# Side-chain replacements in a minibinder against an N-acetyltransferase

The target is an N-acetyltransferase from Hyphomicrobiales, or possibly one domain of it. Its site combines helices, strands and loops, with nonpolar side chains lying among charged ones. The binder is a 79-residue minibinder. Every structure, and every gain, loss or tie described here, is computed rather than measured.

Target sequence: MHARTIHAENCHLDWLLAHDRHAPEQWIRRCLSLGEYIIAELEGEPAGLLRFSWFWGTIPFMDLIMVLPDRRRSGIGTALFRHWEAAMRDAGATLLMTSSQADEAEPQAWHRRNGFRDAGSVSFGHLQPVAEVFLVKDLR

Starting binder: MRYRRRPSPRARRKGRAILRDLRRALKKNPAVRSVTYSEGFFAVRMKRSARGLDPERRREAYALIREMQKEFDDFAARQ

Co-folded model of the target and the binder:
């Protein structure tokens, strides 16, 4: 059984509102309207999401990749990432970016397996005591 | 793949209580196949036969999941 990945459409809105855990509703609606969500489906039912944005208008930034807990370790995250990477290449991107907290070893290892490299850290002070590590992937 | 944060023991108990309430409430919803909970994350699975034919029931289920997820997140943040 293999996941199908697609750019999200209006029919996915209610699922996104329920499962994109930390984004405000206005932001979710905005990202959907701009084609900035990819959905992974198993047998026609959503099982994961990738939300992205355009840093500086030119650098695709992976804001969130999430696979439902009971669907993990089935290749869905990799399928979402591969779809996104291909779409961003087709759109002319030559660099991808993402980030994670410095103490989140598993997400960082996953990003590195997908070809990302550390590109610096930012401290957000009181908003996030742990530094945010930014990572990039060269698409050339 | 997103890294999951582990809830405290009190937050885990709250999560299980919310799961029981969600299952009870959504048992009445004919579009819902199941509700799951893992490490602070609630999700709903829909019956295949309900897709496209019962949008109000699907919308109701997703709205309840969103509400209860927020309740859990607020509780966990205070721990």
């Amino acid at each position: 059984m293999h996941a199908r990945t697609i750019h999200a459409e209006n029919c996915h809105l209610d699922w996104l509102l329920a499962h994109d855990r930390h984004a405000p509703e206005q932001w979710i609606r905005r990202c959907l309207s701009l084609g900035e969500y990819i959905i992974a489906e198993l047998e026609g039912e959503p099982a994961g999401l990738l939300r992205f944005s355009w840093f500086w208008g030119t650098i695709p930034f992976m804001d969130l990749i999430m696979v439902l807990p009971d669907r993990r370790r089935s290749g869905i995250g990799t399928a979402l990432f591969r779809h996104w990477e291909a779409a961003m290449r087709d759109a002319g991107a030559t660099l991808l970016m993402t980030s994670s907290q410095a103490d989140e070893a598993e997400p960082q290892a996953w990003h590195r397996r997908n070809g990302f490299r550390d590109a610096g850290s930012v401290s957000f002070g009181h908003l996030q005591p742990v530094a945010e590590v930014f990572l990039v992937k060269d698409l050339r | 793949m997103r890294y999951r944060r582990r809830p405290s023991p009190r937050a885990r108990r709250k999560g299980r209580a919310i799961l029981r309430d969600l299952r009870r409430a959504l048992k009445k919803n004919p579009a819902v196949r199941s509700v799951t909970y893992s490490e602070g994350f609630f999700a709903v699975r829909m019956k295949r036969s309900a897709r496209g034919l019962d949008p109000e029931r699907r919308r109701e289920a997703y709205a309840l999941i969103r509400e209860m997820q927020k309740e859990f997140d607020d509780f966990a943040a205070r721990q």

At the outset, the binder's second strand lies against the target's M66, L68 and P69, while its second helix meets target residues from D14 to E25. Each trial makes replacements in the running best and is compared with it.

## M1R/R51K

The binder's first residue, M1, grazes the target's I65. In another loop, R51 forms a salt bridge with the target's E45, hydrogen-bonds to the E43 backbone and rests against G44 and E45. Replacing both gives a predicted gain, and the pair is carried forward. R1 only brushes the target's I65 and H111, and K51 has no lasting contact, although the binder's T36 gains a hydrogen bond to the target's D70. These contacts do not readily explain the gain, and neither replacement can be credited alone.

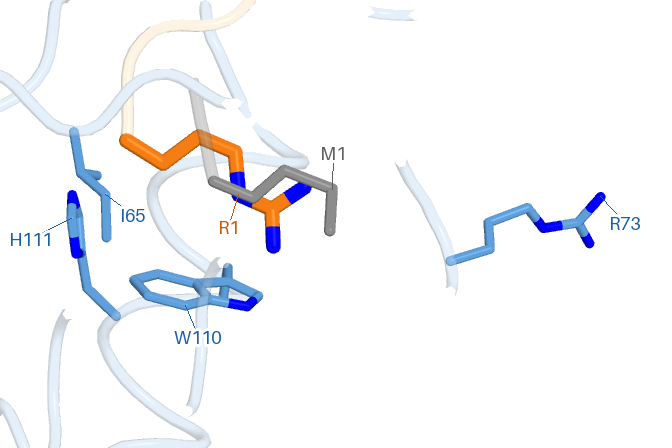
M1R near the target's I65, W110 and H111, with the old side chain gray, the new one orange and target residues blue. Each close-up shows one of several predicted models, with close polar atoms joined by dashes; the text follows the consensus of the predictions, so the two can differ.

## M46K

M46, on the second strand, lies against the target's E45. Lysine here is computed to be unfavorable, so methionine stays. K46 keeps that contact and adds a backbone hydrogen bond, but forms no salt bridge. Its charge may lack a well-placed partner despite the nearby acid.

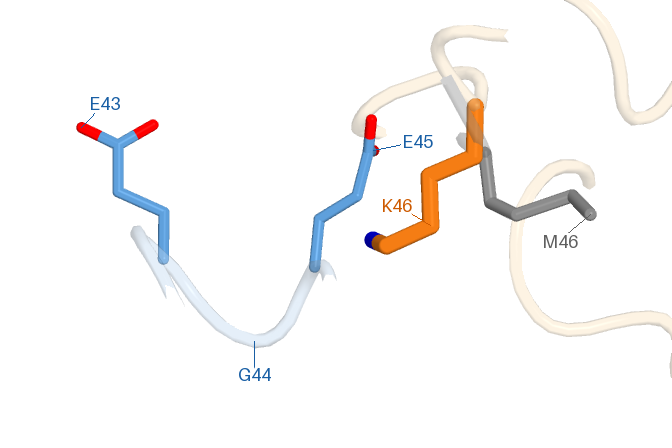
M46K beside the target's E43, G44 and E45.

## F41Y

On the same strand, F41 covers the target's R21, M66, L68 and P69. Tyrosine leaves the prediction essentially unchanged and is not adopted. It retains all but the L68 contact, and its hydroxyl finds no hydrogen-bond partner on the target.

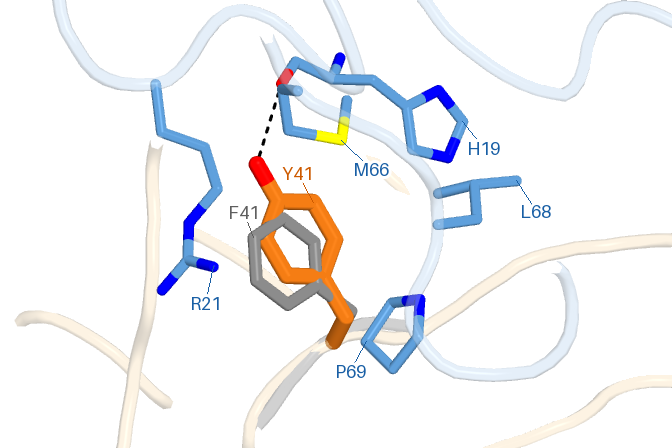
F41Y among the target's H19, R21, M66, L68 and P69.

## R2I/R5N

In the N-terminal loop, R2 lightly touches the target's L64, I65, E104 and P107, while R5 has no stable partner. The double replacement comes out behind in the prediction and is dropped. I2 settles against the target's I65, P107, W110 and H111, and N5 skims R21. The added nonpolar contact looks attractive, so the loss is unexplained and cannot be assigned to either position.

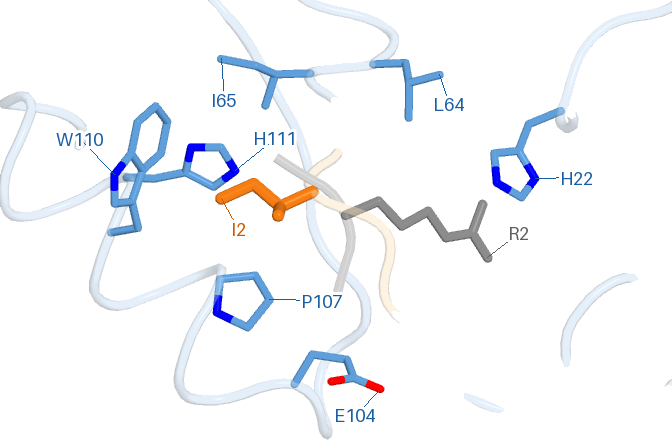
R2I near the target's I65, P107, W110 and H111.

## E39Y

E39, in the loop between the strands, touches the target's P69 and forms a salt bridge with R72. The predicted effect of tyrosine is negative, and glutamate is retained. Y39 hardly reaches P69. Losing the charge pair probably outweighs new contacts from the binder's Y3 and R5 to the target's L64 and E104, respectively.

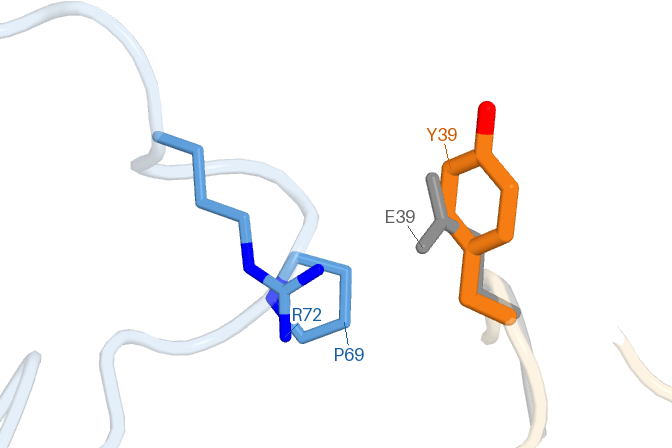
E39Y beside the target's P69 and R72.

## A43W

The small A43, on the second strand, touches only the target's L68. Tryptophan is predicted to improve binding and enters the running best. Its broad ring extends across L68, P69 and D70, plausibly burying surface that a methyl group leaves exposed. The gain comes even though the binder's T36 loses its hydrogen bond to D70.

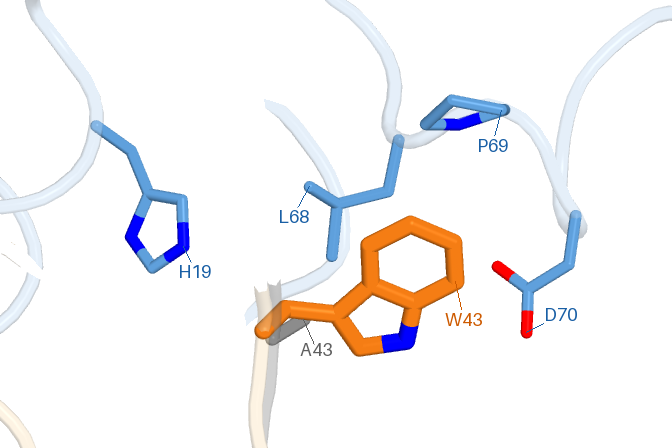
A43W with the target's H19, L68, P69 and D70.

## F41M

With W43 in place, the binder's F41 contacts the target's R21, M66 and P69. Methionine comes out ahead in the prediction and is kept. It holds M66 and P69 but releases R21. A slimmer nonpolar chain may fit more comfortably than a ring beside the tryptophan.

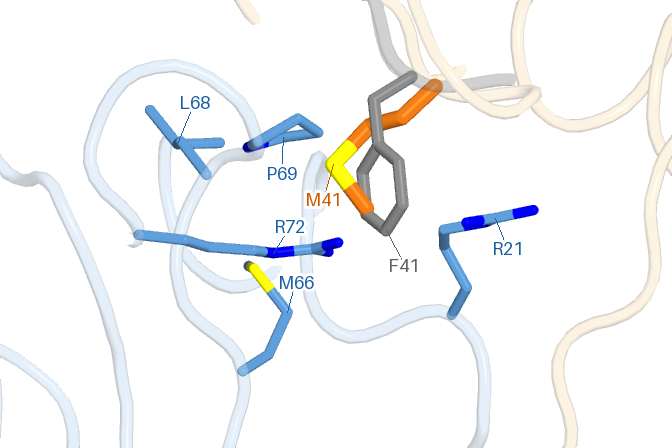
F41M among the target's R21, M66, L68 and P69.

## R48K

The loop residue R48 forms a salt bridge with the target's E43. Lysine makes no appreciable predicted difference, and arginine remains. The bridge persists, suggesting that either positive side chain serves.

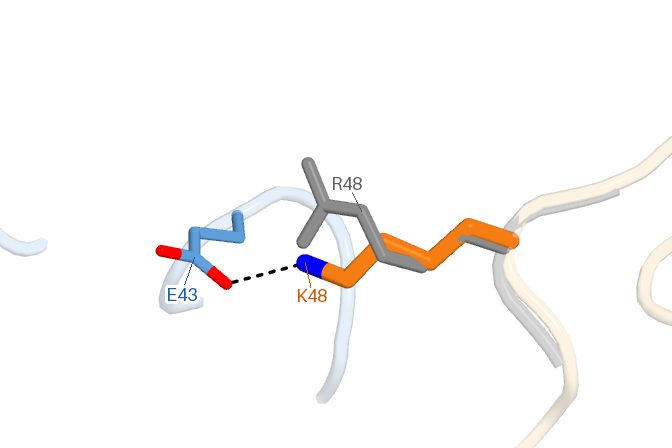
R48K beside the target's E43.

## Y62L

Y62, on the second helix, rests on the target's D14 and W15. Leucine is computed to be neutral and is not taken up. It touches the same two residues, while the binder's S38 picks up the target's P69. Neither the ring nor the hydroxyl appears essential.

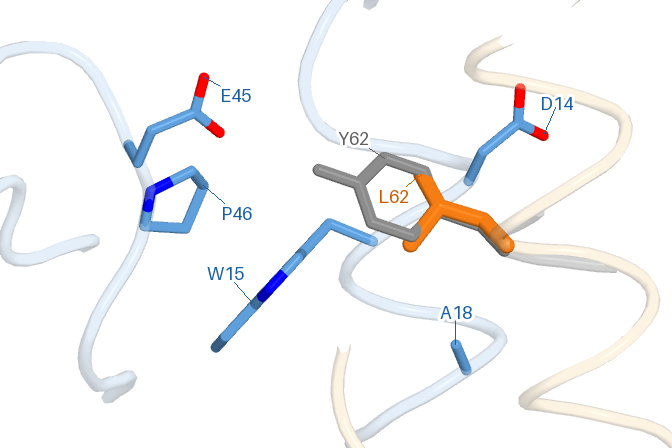
Y62L near the target's D14, W15 and A18.

## Y62E

Glutamate next replaces the same tyrosine over the target's D14 and W15. The result is a large predicted loss, so Y62 stays. E62 still touches both, and S38 again meets the target's P69. The likely difference is chemical: a carboxylate now sits beside the acidic D14 and against a largely nonpolar ring, where shedding water is costly.

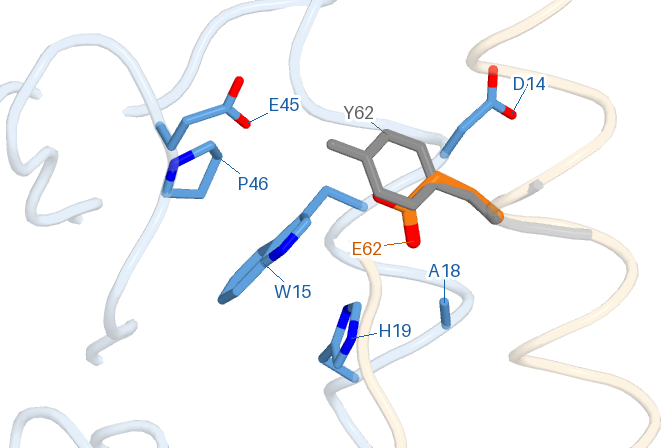
Y62E near the target's D14, W15 and E45.

## R2F

In the running best, R2 makes only a glancing contact with the target's E104. Phenylalanine ties in the prediction and is set aside. F2 finds no consistent partner, so there seems little to gain or lose in this exchange.

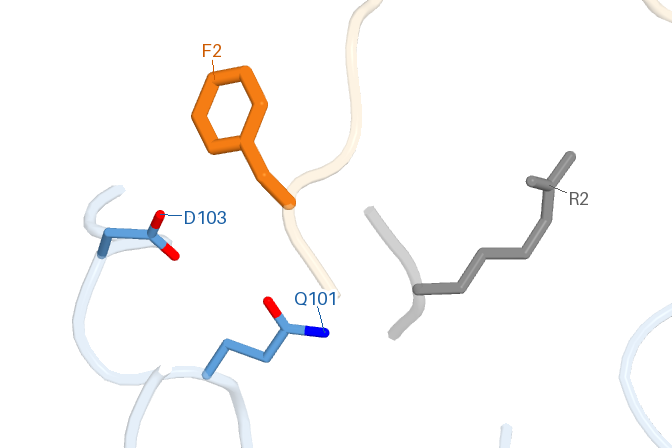
R2F near the target's Q101 and D103, with the old binder superimposed on the new pose.

## Y3F

The neighboring Y3 has no persistent target contact at this stage. Removing its hydroxyl has no clear predicted effect, and tyrosine is retained. F3 lies against the target's H22 and L64, but the binder's R59 loses its salt bridge to the target's D14. The two changes may offset each other.

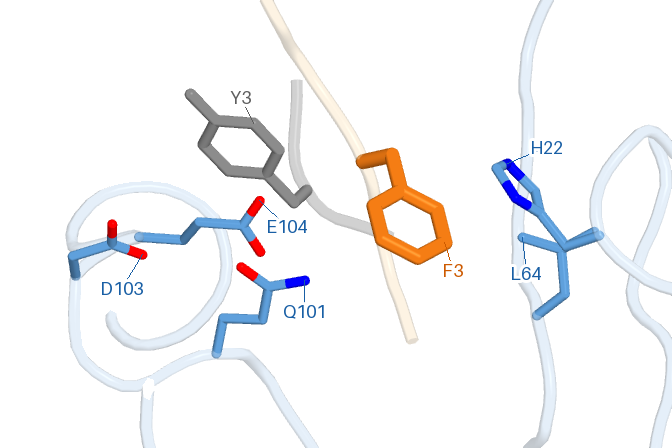
Y3F near the target's H22, L64 and E104.

## Y62R

Arginine is placed where Y62 meets the target's D14 and W15. It is predicted to impair binding severely and is discarded. R62 keeps W15 and forms a salt bridge with the target's E45, and S38 again touches P69. However, the D14 contact disappears, as does the bridge from the binder's R59 to D14. Together with the leucine and glutamate trials, this suggests that the patch favors a nonpolar surface over either charge.

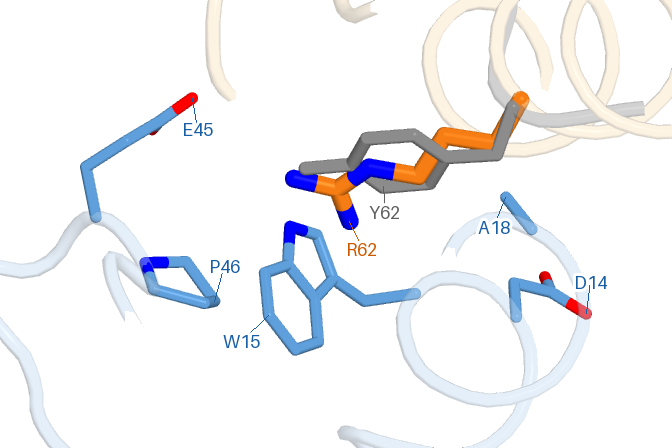
Y62R among the target's D14, W15 and E45.

## M41V

The binder's M41 sits against the target's M66 and P69. Valine comes out level in the prediction, and methionine stays. The shorter chain reaches only P69, which suggests that a modest nonpolar group is enough here.

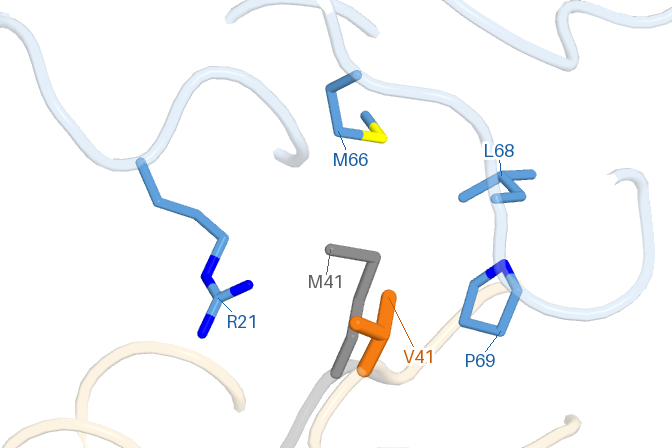
M41V near the target's M66, L68 and P69.

## P7Y

P7, in the N-terminal loop, makes no sustained contact with the target. Tyrosine is computed to be favorable and joins the running best. Y7 hydrogen-bonds to the target's R21. The binder's Y3 now also leans on R21 and hydrogen-bonds to the H19 and R21 backbones, while its R4 no longer lies close to the target's like-charged R72. Removing proline's constraint may let the whole loop settle better.

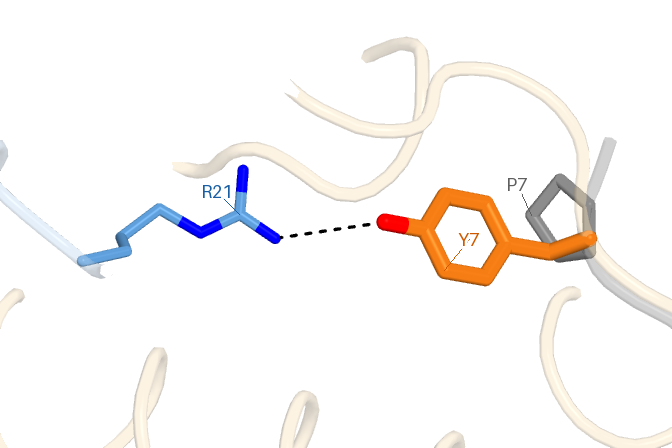
P7Y beside the target's R21.

## M41Q

Glutamine, similar in size but polar, replaces M41 against the target's M66 and P69. The predicted effect is strongly negative, and methionine is kept. Q41 gives up both contacts and hydrogen-bonds to the target's R21 and H19 backbone, while the binder's Y3 loses its hold on those residues. The binder's R2 and R4 reach the target's W110 and E106, respectively, but R4 again approaches R72. The amide probably competes with Y3 while leaving the nonpolar patch uncovered.

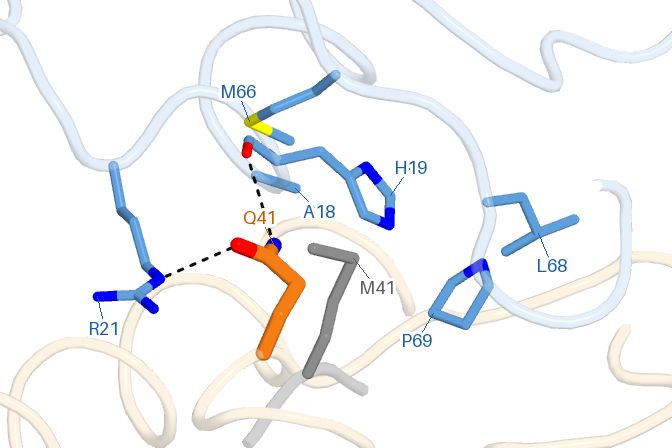
M41Q among the target's H19, R21, M66 and P69.

## The resulting design

The overall best carries M1R/P7Y/F41M/A43W/R51K. It shows a large predicted gain over the starting binder, and its interface is modelled with confidence.

Final binder: RRYRRRYSPRARRKGRAILRDLRRALKKNPAVRSVTYSEGMFWVRMKRSAKGLDPERRREAYALIREMQKEFDDFAARQ

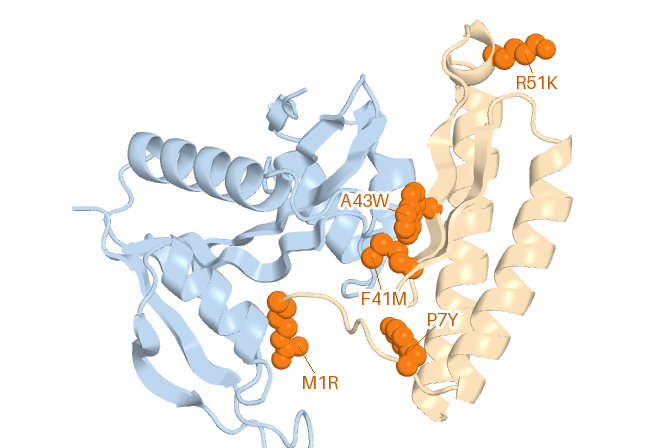
The final complex, with the target pale blue, the binder pale orange and side chains that differ from the start as orange spheres.

## What this target wants from a binder

The predictions favor nonpolar cover for two patches. Over the target's M66, L68 and P69, they favor a broad ring at binder position 43 and, beside it, methionine or valine at 41. Over the target's D14 and W15, tyrosine and leucine serve equally at binder position 62.

Polar contacts surround these patches. The predictions favor tyrosine at binder position 7, which joins Y3 in engaging the target's R21, and glutamate at 39, facing the target's R72. Either arginine or lysine at 48 pairs with the target's E43. In the final model, the binder's R1, R45, R58, R59, R66 and D73 also form salt bridges, though no trial isolates their contributions.

The predictions disfavor charge at binder position 62, glutamine at 41, lysine at 46 and tyrosine at 39. On this surface, a new hydrogen bond or salt bridge is not expected to repay the loss of well-placed nonpolar contact.